# Antibody replacements against a halobacterial zinc finger protein

The target is a small CPxCG-related zinc finger protein from Halobacteria: MSCPDCGGDLVSFPVPDDLQQLLPGNEPGAGVCRSCLALHPETEPPAAVPDLSDLDGAIPDADGAAVPLVLLVGLLDSLAMHREEITALLERVEREGVDPLLVLDRLDASYGEAAHVDLGRRRRQLEQLL

The starting antibody Fv is: VH: QVQLQESGPGLVKPSQTLSLTCSFSGFSLSTRGVDVGWIRQPSGKGLEWLAHIMMSGYTTYNPSLKSRLTISKDTSKNQVSLKITSVTAADTAVYFCAHTNDDTNSLDYWGQGTLVTVSS VL: DIQMTQSTSSLSASVGDRVTITCRASQSIGKWLNWYQQKPGKAVKLLIYYASSLQSGVPSRFSGSGSGTDYTLTISSLQQEDFATYFCQQNYWKPLTFGQGTKLEIK

Predicted structure:
Amino acid sequence: MSCPDCGGDLVSFPVPDDLQQLLPGNEPGAGVCRSCLALHPETEPPAAVPDLSDLDGAIPDADGAAVPLVLLVGLLDSLAMHREEITALLERVEREGVDPLLVLDRLDASYGEAAHVDLGRRRRQLEQLL
Amino acid sequence: QVQLQESGPGLVKPSQTLSLTCSFSGFSLSTRGVDVGWIRQPSGKGLEWLAHIMMSGYTTYNPSLKSRLTISKDTSKNQVSLKITSVTAADTAVYFCAHTNDDTNSLDYWGQGTLVTVSS
Amino acid sequence: DIQMTQSTSSLSASVGDRVTITCRASQSIGKWLNWYQQKPGKAVKLLIYYASSLQSGVPSRFSGSGSGTDYTLTISSLQQEDFATYFCQQNYWKPLTFGQGTKLEIK
């Protein structure tokens, strides 16, 4: 499947039940774009999470950390509209032992202007907000 | 050069569905970091946020009105639409659409608004 | 929901005056506060975002300040074109909410 925004490849993955409520439509899955990291709803996701660390080496191998992190990065498309969801995902990623701000710095370095939003600006806004 | 323009029916009868369209130029919903939202203002009253639609296609709604609202987009026409079902006199207002800026997290450009009156 | 209160609904002032409009949030909103200007028949105009940052194209006589729950918009030397209604708005938590507005009128 192609990303409707940039034309890159989407990686579809299932979202655990406890995280589905953080998606605007409570979708059972999501697709993340390899090229821009944008997130798109997926109503028929695969049964298993693919290796999301293939997006970038800063993303952990473990699904328990990788899925909430990828959701977090995608929902940074609007800090104002997704603030509750972003806050919950930050807490979840930190509980898994991952520094979300460090990961955002590394993704910003790798994706730069190709990313769906300015990840460096979002990272700084998250610091000020929290 | 960002511009938005609302269009609507002007007059709607109670219990009907109100349909609004936002047409815009100077940006596209396929453009990085772009959202469009709807806000309304009853006569002589404050502004009330209704809904937003993001580039991703994700939508979010004011919880107090969520069951009656549907926001959608047509990227090829540069349009965003809002539907409000089962309208009452309380839905009489000027309706605005607005562009959201991802750098400022603000409603940085608004249309001029369109008045909708719900009356028998 | 976060309630935004502008305790003054109407304010009279003369051209050249320094004017301050206040806004209070029902809980801390971390500077996630915007100010808008509304004139009859015209599109709403963003003035200030993130409590104190001036929107491009807005005259430097406008400034914002505040943190936590208490925020202010200041017009340092009022001009004829500044007579309008001013709204604060928080974008900290959904639903987005606005103050009731402060109408600035010619004295």

The site centers on the target's Ser78–His82 loop. Around it lie the target's helical Asp77, Arg83–Glu85, Arg121 and Arg122, and a patch formed by Pro24 and the Leu39–Pro41 strand. Numbering runs sequentially along each chain, not by an antibody scheme. However believable, the structures and binding effects here are computed, not measured. Each trial alters the baseline, meaning the best design so far.

1. Heavy-chain Ser56, in CDR-H2, hydrogen-bonds to target Asp77 and, through its backbone, to target His40. What does S56T do? The rank is about the same, so the baseline stands. Threonine keeps the Asp77 bond and adds packing there but loses the His40 bond, apparently an even trade.

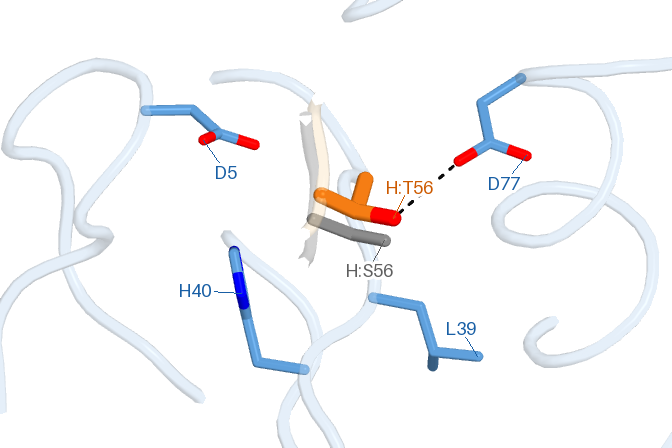
Heavy-chain S56T, with the old side chain gray, the new one orange, and target Leu39, His40 and Asp77 blue. Throughout, dashed lines are the polar contacts of just the one model drawn; the text goes by what most predictions agree on, which may be fewer bonds.

2. Heavy-chain Asn105, in CDR-H3, only grazes target Leu79, Ala80, Arg122 and Gln125. How does N105I fare? Computed binding goes up, and this becomes the baseline. Isoleucine rests against Leu79 and Ala80, nonpolar residues that probably suit it better than an amide. Heavy-chain Asp35 also gains a hydrogen bond to target Ser78.

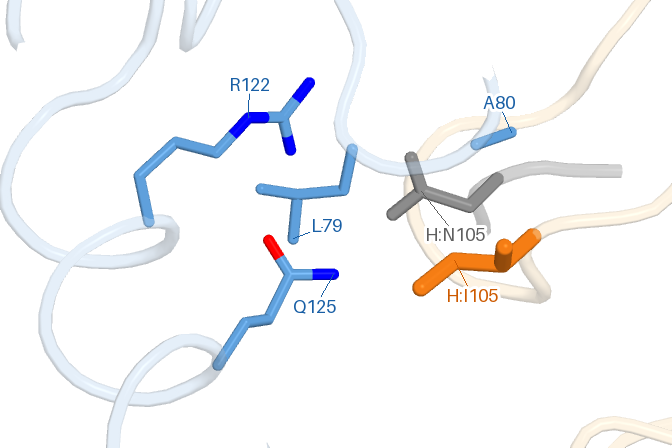
Heavy-chain N105I beside target Leu79, Ala80, Arg122 and Gln125.

3. Heavy-chain Thr60, in CDR-H2, touches target Met81. What follows from T60Y? The design ranks higher, and the replacement is carried forward. Tyrosine contacts target Pro24, Met81, His82 and Glu85, hydrogen-bonding to the last two. Its longer reach and polar tip likely account for the gain.

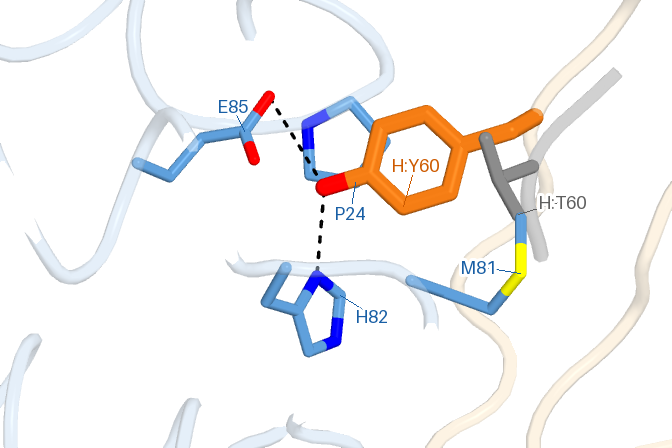
Heavy-chain T60Y with target Pro24, Met81, His82 and Glu85.

4. In CDR-H2, heavy-chain Met55 touches target Asp5, while heavy-chain Tyr58 covers target Pro24 and Leu39–Pro41. What comes of M55S+Y58W? Computed binding holds steady, and neither is kept. Serine only brushes target Asp77. Tryptophan extends to target Leu23 and Glu27 and hydrogen-bonds to the Leu39 backbone, so wider contact need not raise the rank.

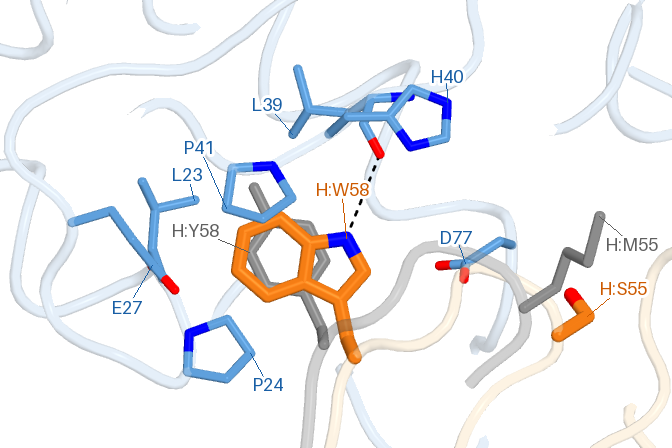
Heavy-chain M55S+Y58W near target Leu23, Pro24, Glu27, Leu39 and Asp77.

5. Heavy-chain Met54, in CDR-H2, lies against target Ser78 and Met81. Where does M54S rank? It ranks lower, so methionine stays. Serine gives up both contacts and scarcely reaches target Asp77, suggesting that the central loop needs a longer, less polar partner here.

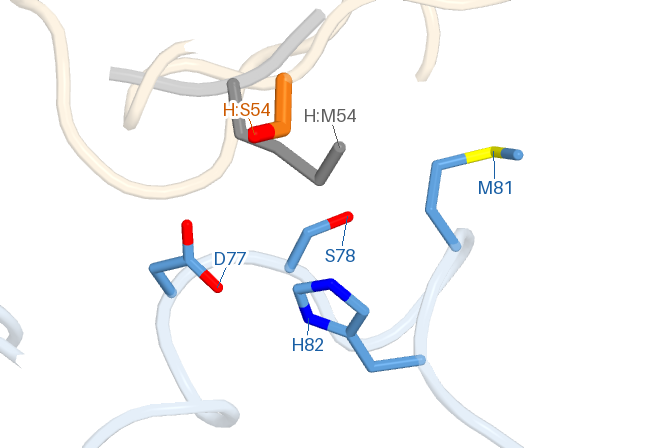
Heavy-chain M54S with target Asp77, Ser78, Met81 and His82.

6. Light-chain Lys94, in CDR-L3, forms salt bridges with target Glu84 and Glu85 and hydrogen-bonds to the target's Met81 backbone. What happens with K94H? Computed binding goes down sharply, and lysine is retained. No reliable pose emerges, but histidine, shorter and mostly uncharged, is presumably a poor match for the glutamates.

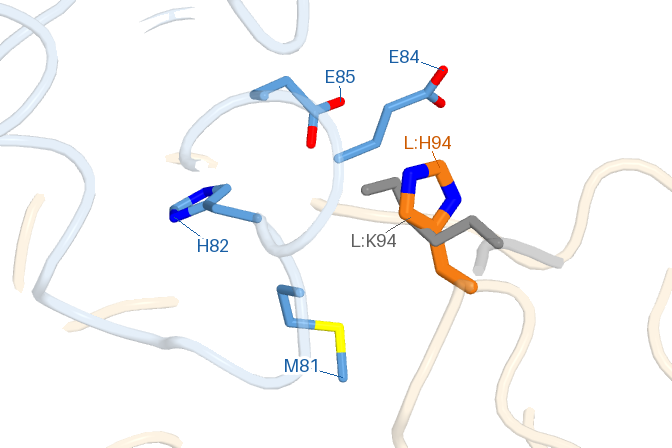
Light-chain K94H near target Met81, Glu84 and Glu85.

7. Heavy-chain Tyr58 covers target Pro24 and Leu39–Pro41, and light-chain Trp32, in CDR-L1, meets target Arg83 and Leu129. How does Y58L+W32H compare? It ranks about level, leaving the baseline unchanged. Leucine still touches both prolines, and histidine keeps Arg83. The lost packing may be dispensable, or offset by a new hydrogen bond from heavy-chain Asp103 to target Gln125.

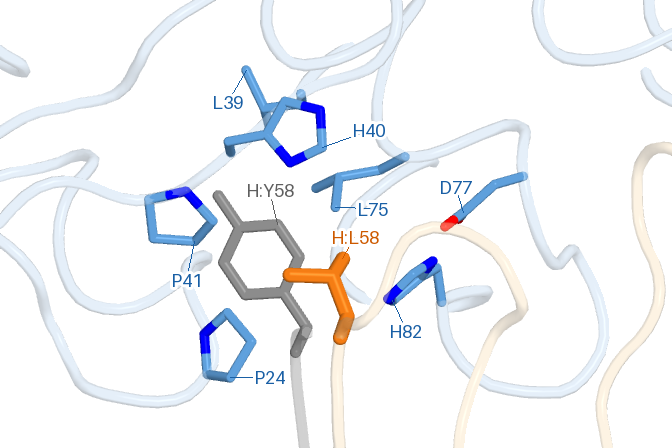
Heavy-chain Y58L beside target Pro24, Leu39, His40 and Pro41.

8. With heavy-chain Tyr58 on that same patch, what does Y58F do? Computed binding hardly moves, and tyrosine stays. Phenylalanine meets target Pro24, Pro41, Leu75 and His82, so the hydroxyl seems unnecessary at this position.

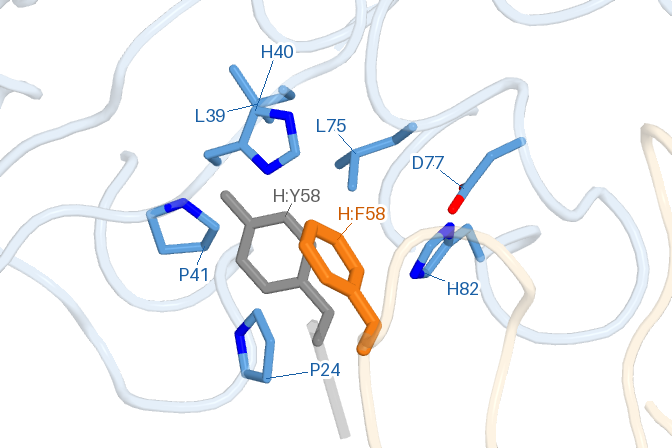
Heavy-chain Y58F with target Pro24, Pro41, Leu75 and His82.

9. Heavy-chain Asp102, in CDR-H3, forms a salt bridge with target Arg122 and hydrogen-bonds to the target's Leu79 and Ala80 backbone. Light-chain Lys94 pairs with target Glu84 and Glu85. What results from D102Y+K94H? The design ranks far lower and is set aside. Its pose is too uncertain to interpret. Since K94H alone causes a large drop, the effect of D102Y remains unknown.

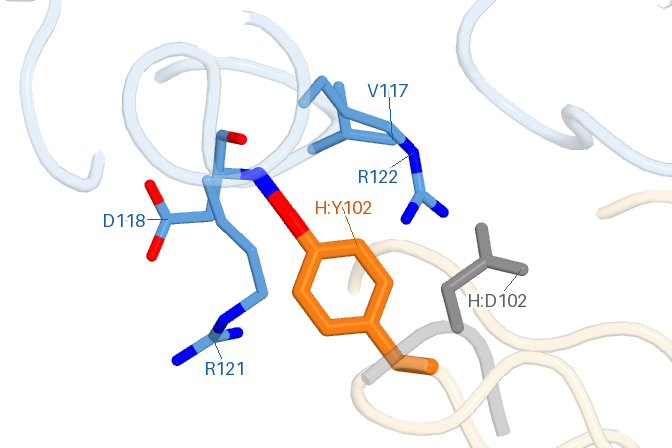
Heavy-chain D102Y, with the old binder overlaid on the new pose, near target Val117, Asp118, Arg121 and Arg122.

10. Heavy-chain Met55 touches target Asp5. What does M55S do alone? The rank is essentially unchanged, and the baseline stands. Serine only skims target Asp5 and Asp77, which suggests that the methionine contact contributes little.

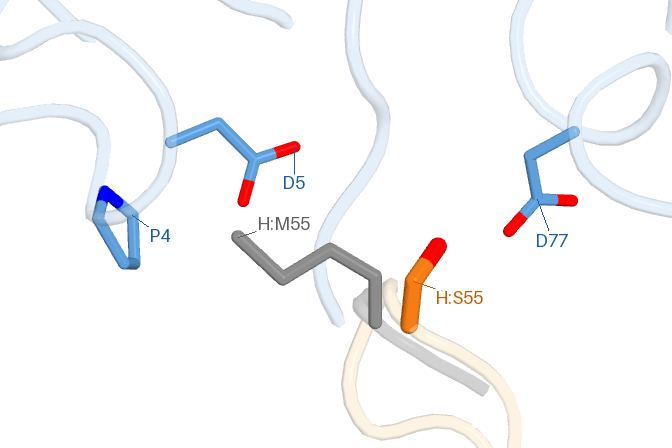
Heavy-chain M55S beside target Pro4, Asp5 and Asp77.

11. Heavy-chain His52, in CDR-H2, sits against target Met81. How does H52Q fare? Computed binding goes down steeply, so histidine remains. Glutamine still touches Met81, leaving the drop unexplained locally. The ring may help position other residues, since hydrogen bonds disappear between heavy-chain Tyr60 and target Glu85 and between heavy-chain Asp102 and target Leu79.

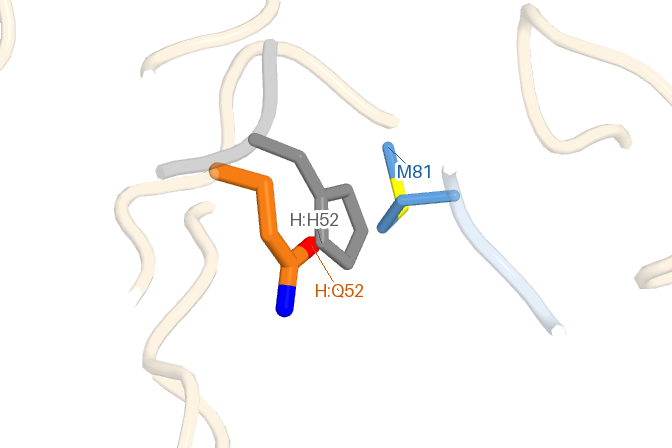
Heavy-chain H52Q next to target Met81.

12. Heavy-chain Tyr60 touches target Pro24 and Met81 and hydrogen-bonds to target His82 and Glu85. Where does Y60F rank? It ranks far lower and is dropped. Phenylalanine contacts Met81 and His82 but makes neither bond, and heavy-chain Ser56 loses its bond to target Asp77. The hydroxyl probably anchors the ring among polar neighbors.

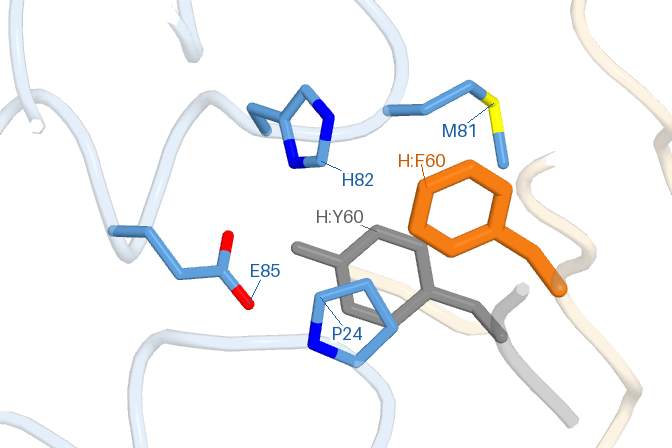
Heavy-chain Y60F with target Pro24, Met81, His82 and Glu85.

13. Given those same heavy-chain Tyr60 contacts, what follows from Y60S? Computed binding goes down, and tyrosine is kept. Serine barely reaches target Met81, and its hydroxyl is likely too distant to substitute for tyrosine's. The contacts do not clearly explain why it costs less than phenylalanine.

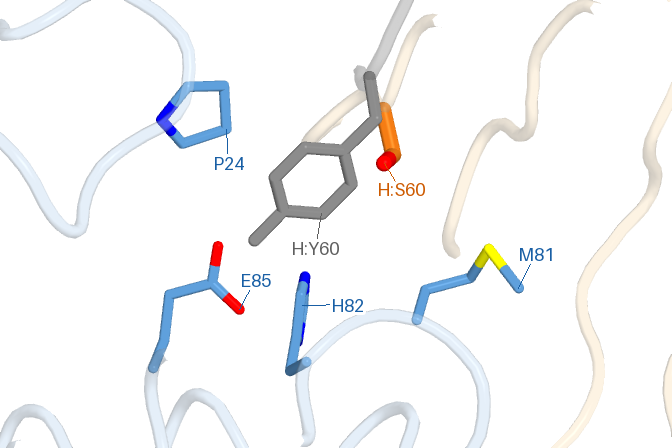
Heavy-chain Y60S with target Pro24, Met81, His82 and Glu85.

14. Heavy-chain Tyr58 covers target Pro24 and Leu39–Pro41, while light-chain Trp93, in CDR-L3, leans on target Glu84. What does Y58W+W93S do? The pair ranks higher and enters the baseline. The new tryptophan keeps the patch and hydrogen-bonds to the Leu39 backbone, while serine hydrogen-bonds to Glu84. A small polar partner may suit that carboxylate, but neither replacement is tested alone, so the credit belongs to the pair.

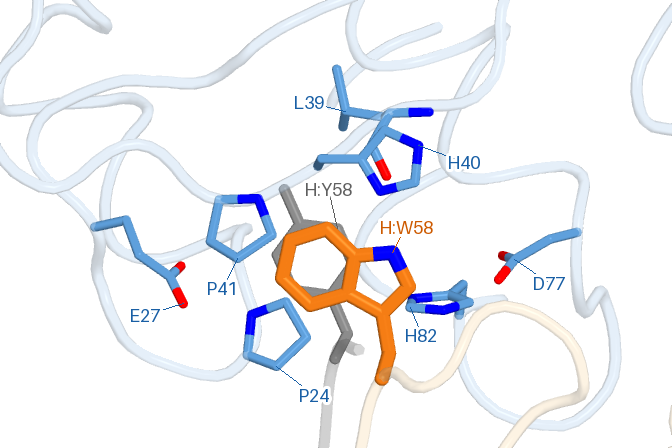
Heavy-chain Y58W beside target Pro24, Leu39, His40 and Pro41.

The best design overall combines heavy-chain Y58W+T60Y+N105I with light-chain W93S. It ranks far higher than the start and has a confidently predicted interface.

Its sequence is: VH: QVQLQESGPGLVKPSQTLSLTCSFSGFSLSTRGVDVGWIRQPSGKGLEWLAHIMMSGWTYYNPSLKSRLTISKDTSKNQVSLKITSVTAADTAVYFCAHTNDDTISLDYWGQGTLVTVSS VL: DIQMTQSTSSLSASVGDRVTITCRASQSIGKWLNWYQQKPGKAVKLLIYYASSLQSGVPSRFSGSGSGTDYTLTISSLQQEDFATYFCQQNYSKPLTFGQGTKLEIK

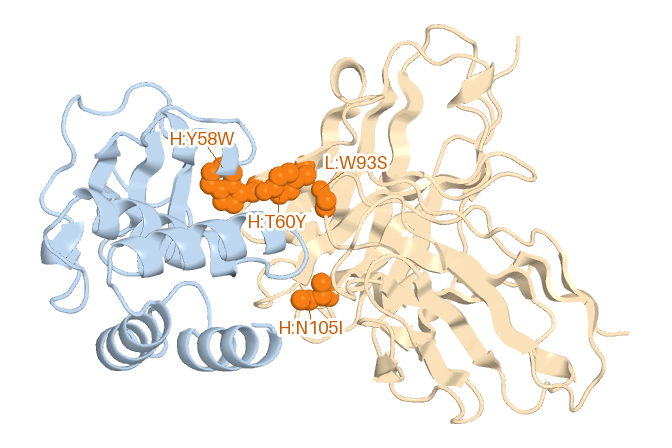
The whole final complex, with the target pale blue, the binder pale orange and side chains that differ from the start as orange spheres.

The predictions favor a binder that surrounds the target's central loop. Heavy-chain His52 and Met54 lie against target Met81, nonpolar heavy-chain Ile105 meets target Ala80, and heavy-chain Tyr60 supplies both reach and a hydroxyl. That tyrosine's bond to target His82 seems more important than its bond to target Glu85, which the best design lacks.

Around the loop, the favored design matches charges, above all through light-chain Lys94 beside the target's glutamates. Heavy-chain Asp102 and Asp103 pair with target Arg122 and Arg121, though their individual worth is untested. Heavy-chain position 55 tolerates serine, and position 58 appears to accept several sizable hydrophobic side chains, with tryptophan favored in combination with light-chain Ser93. The predictions argue against histidine at light-chain 94 and, in the heavy chain, against glutamine at 52, serine at 54, and shortening Tyr60 or removing its hydroxyl.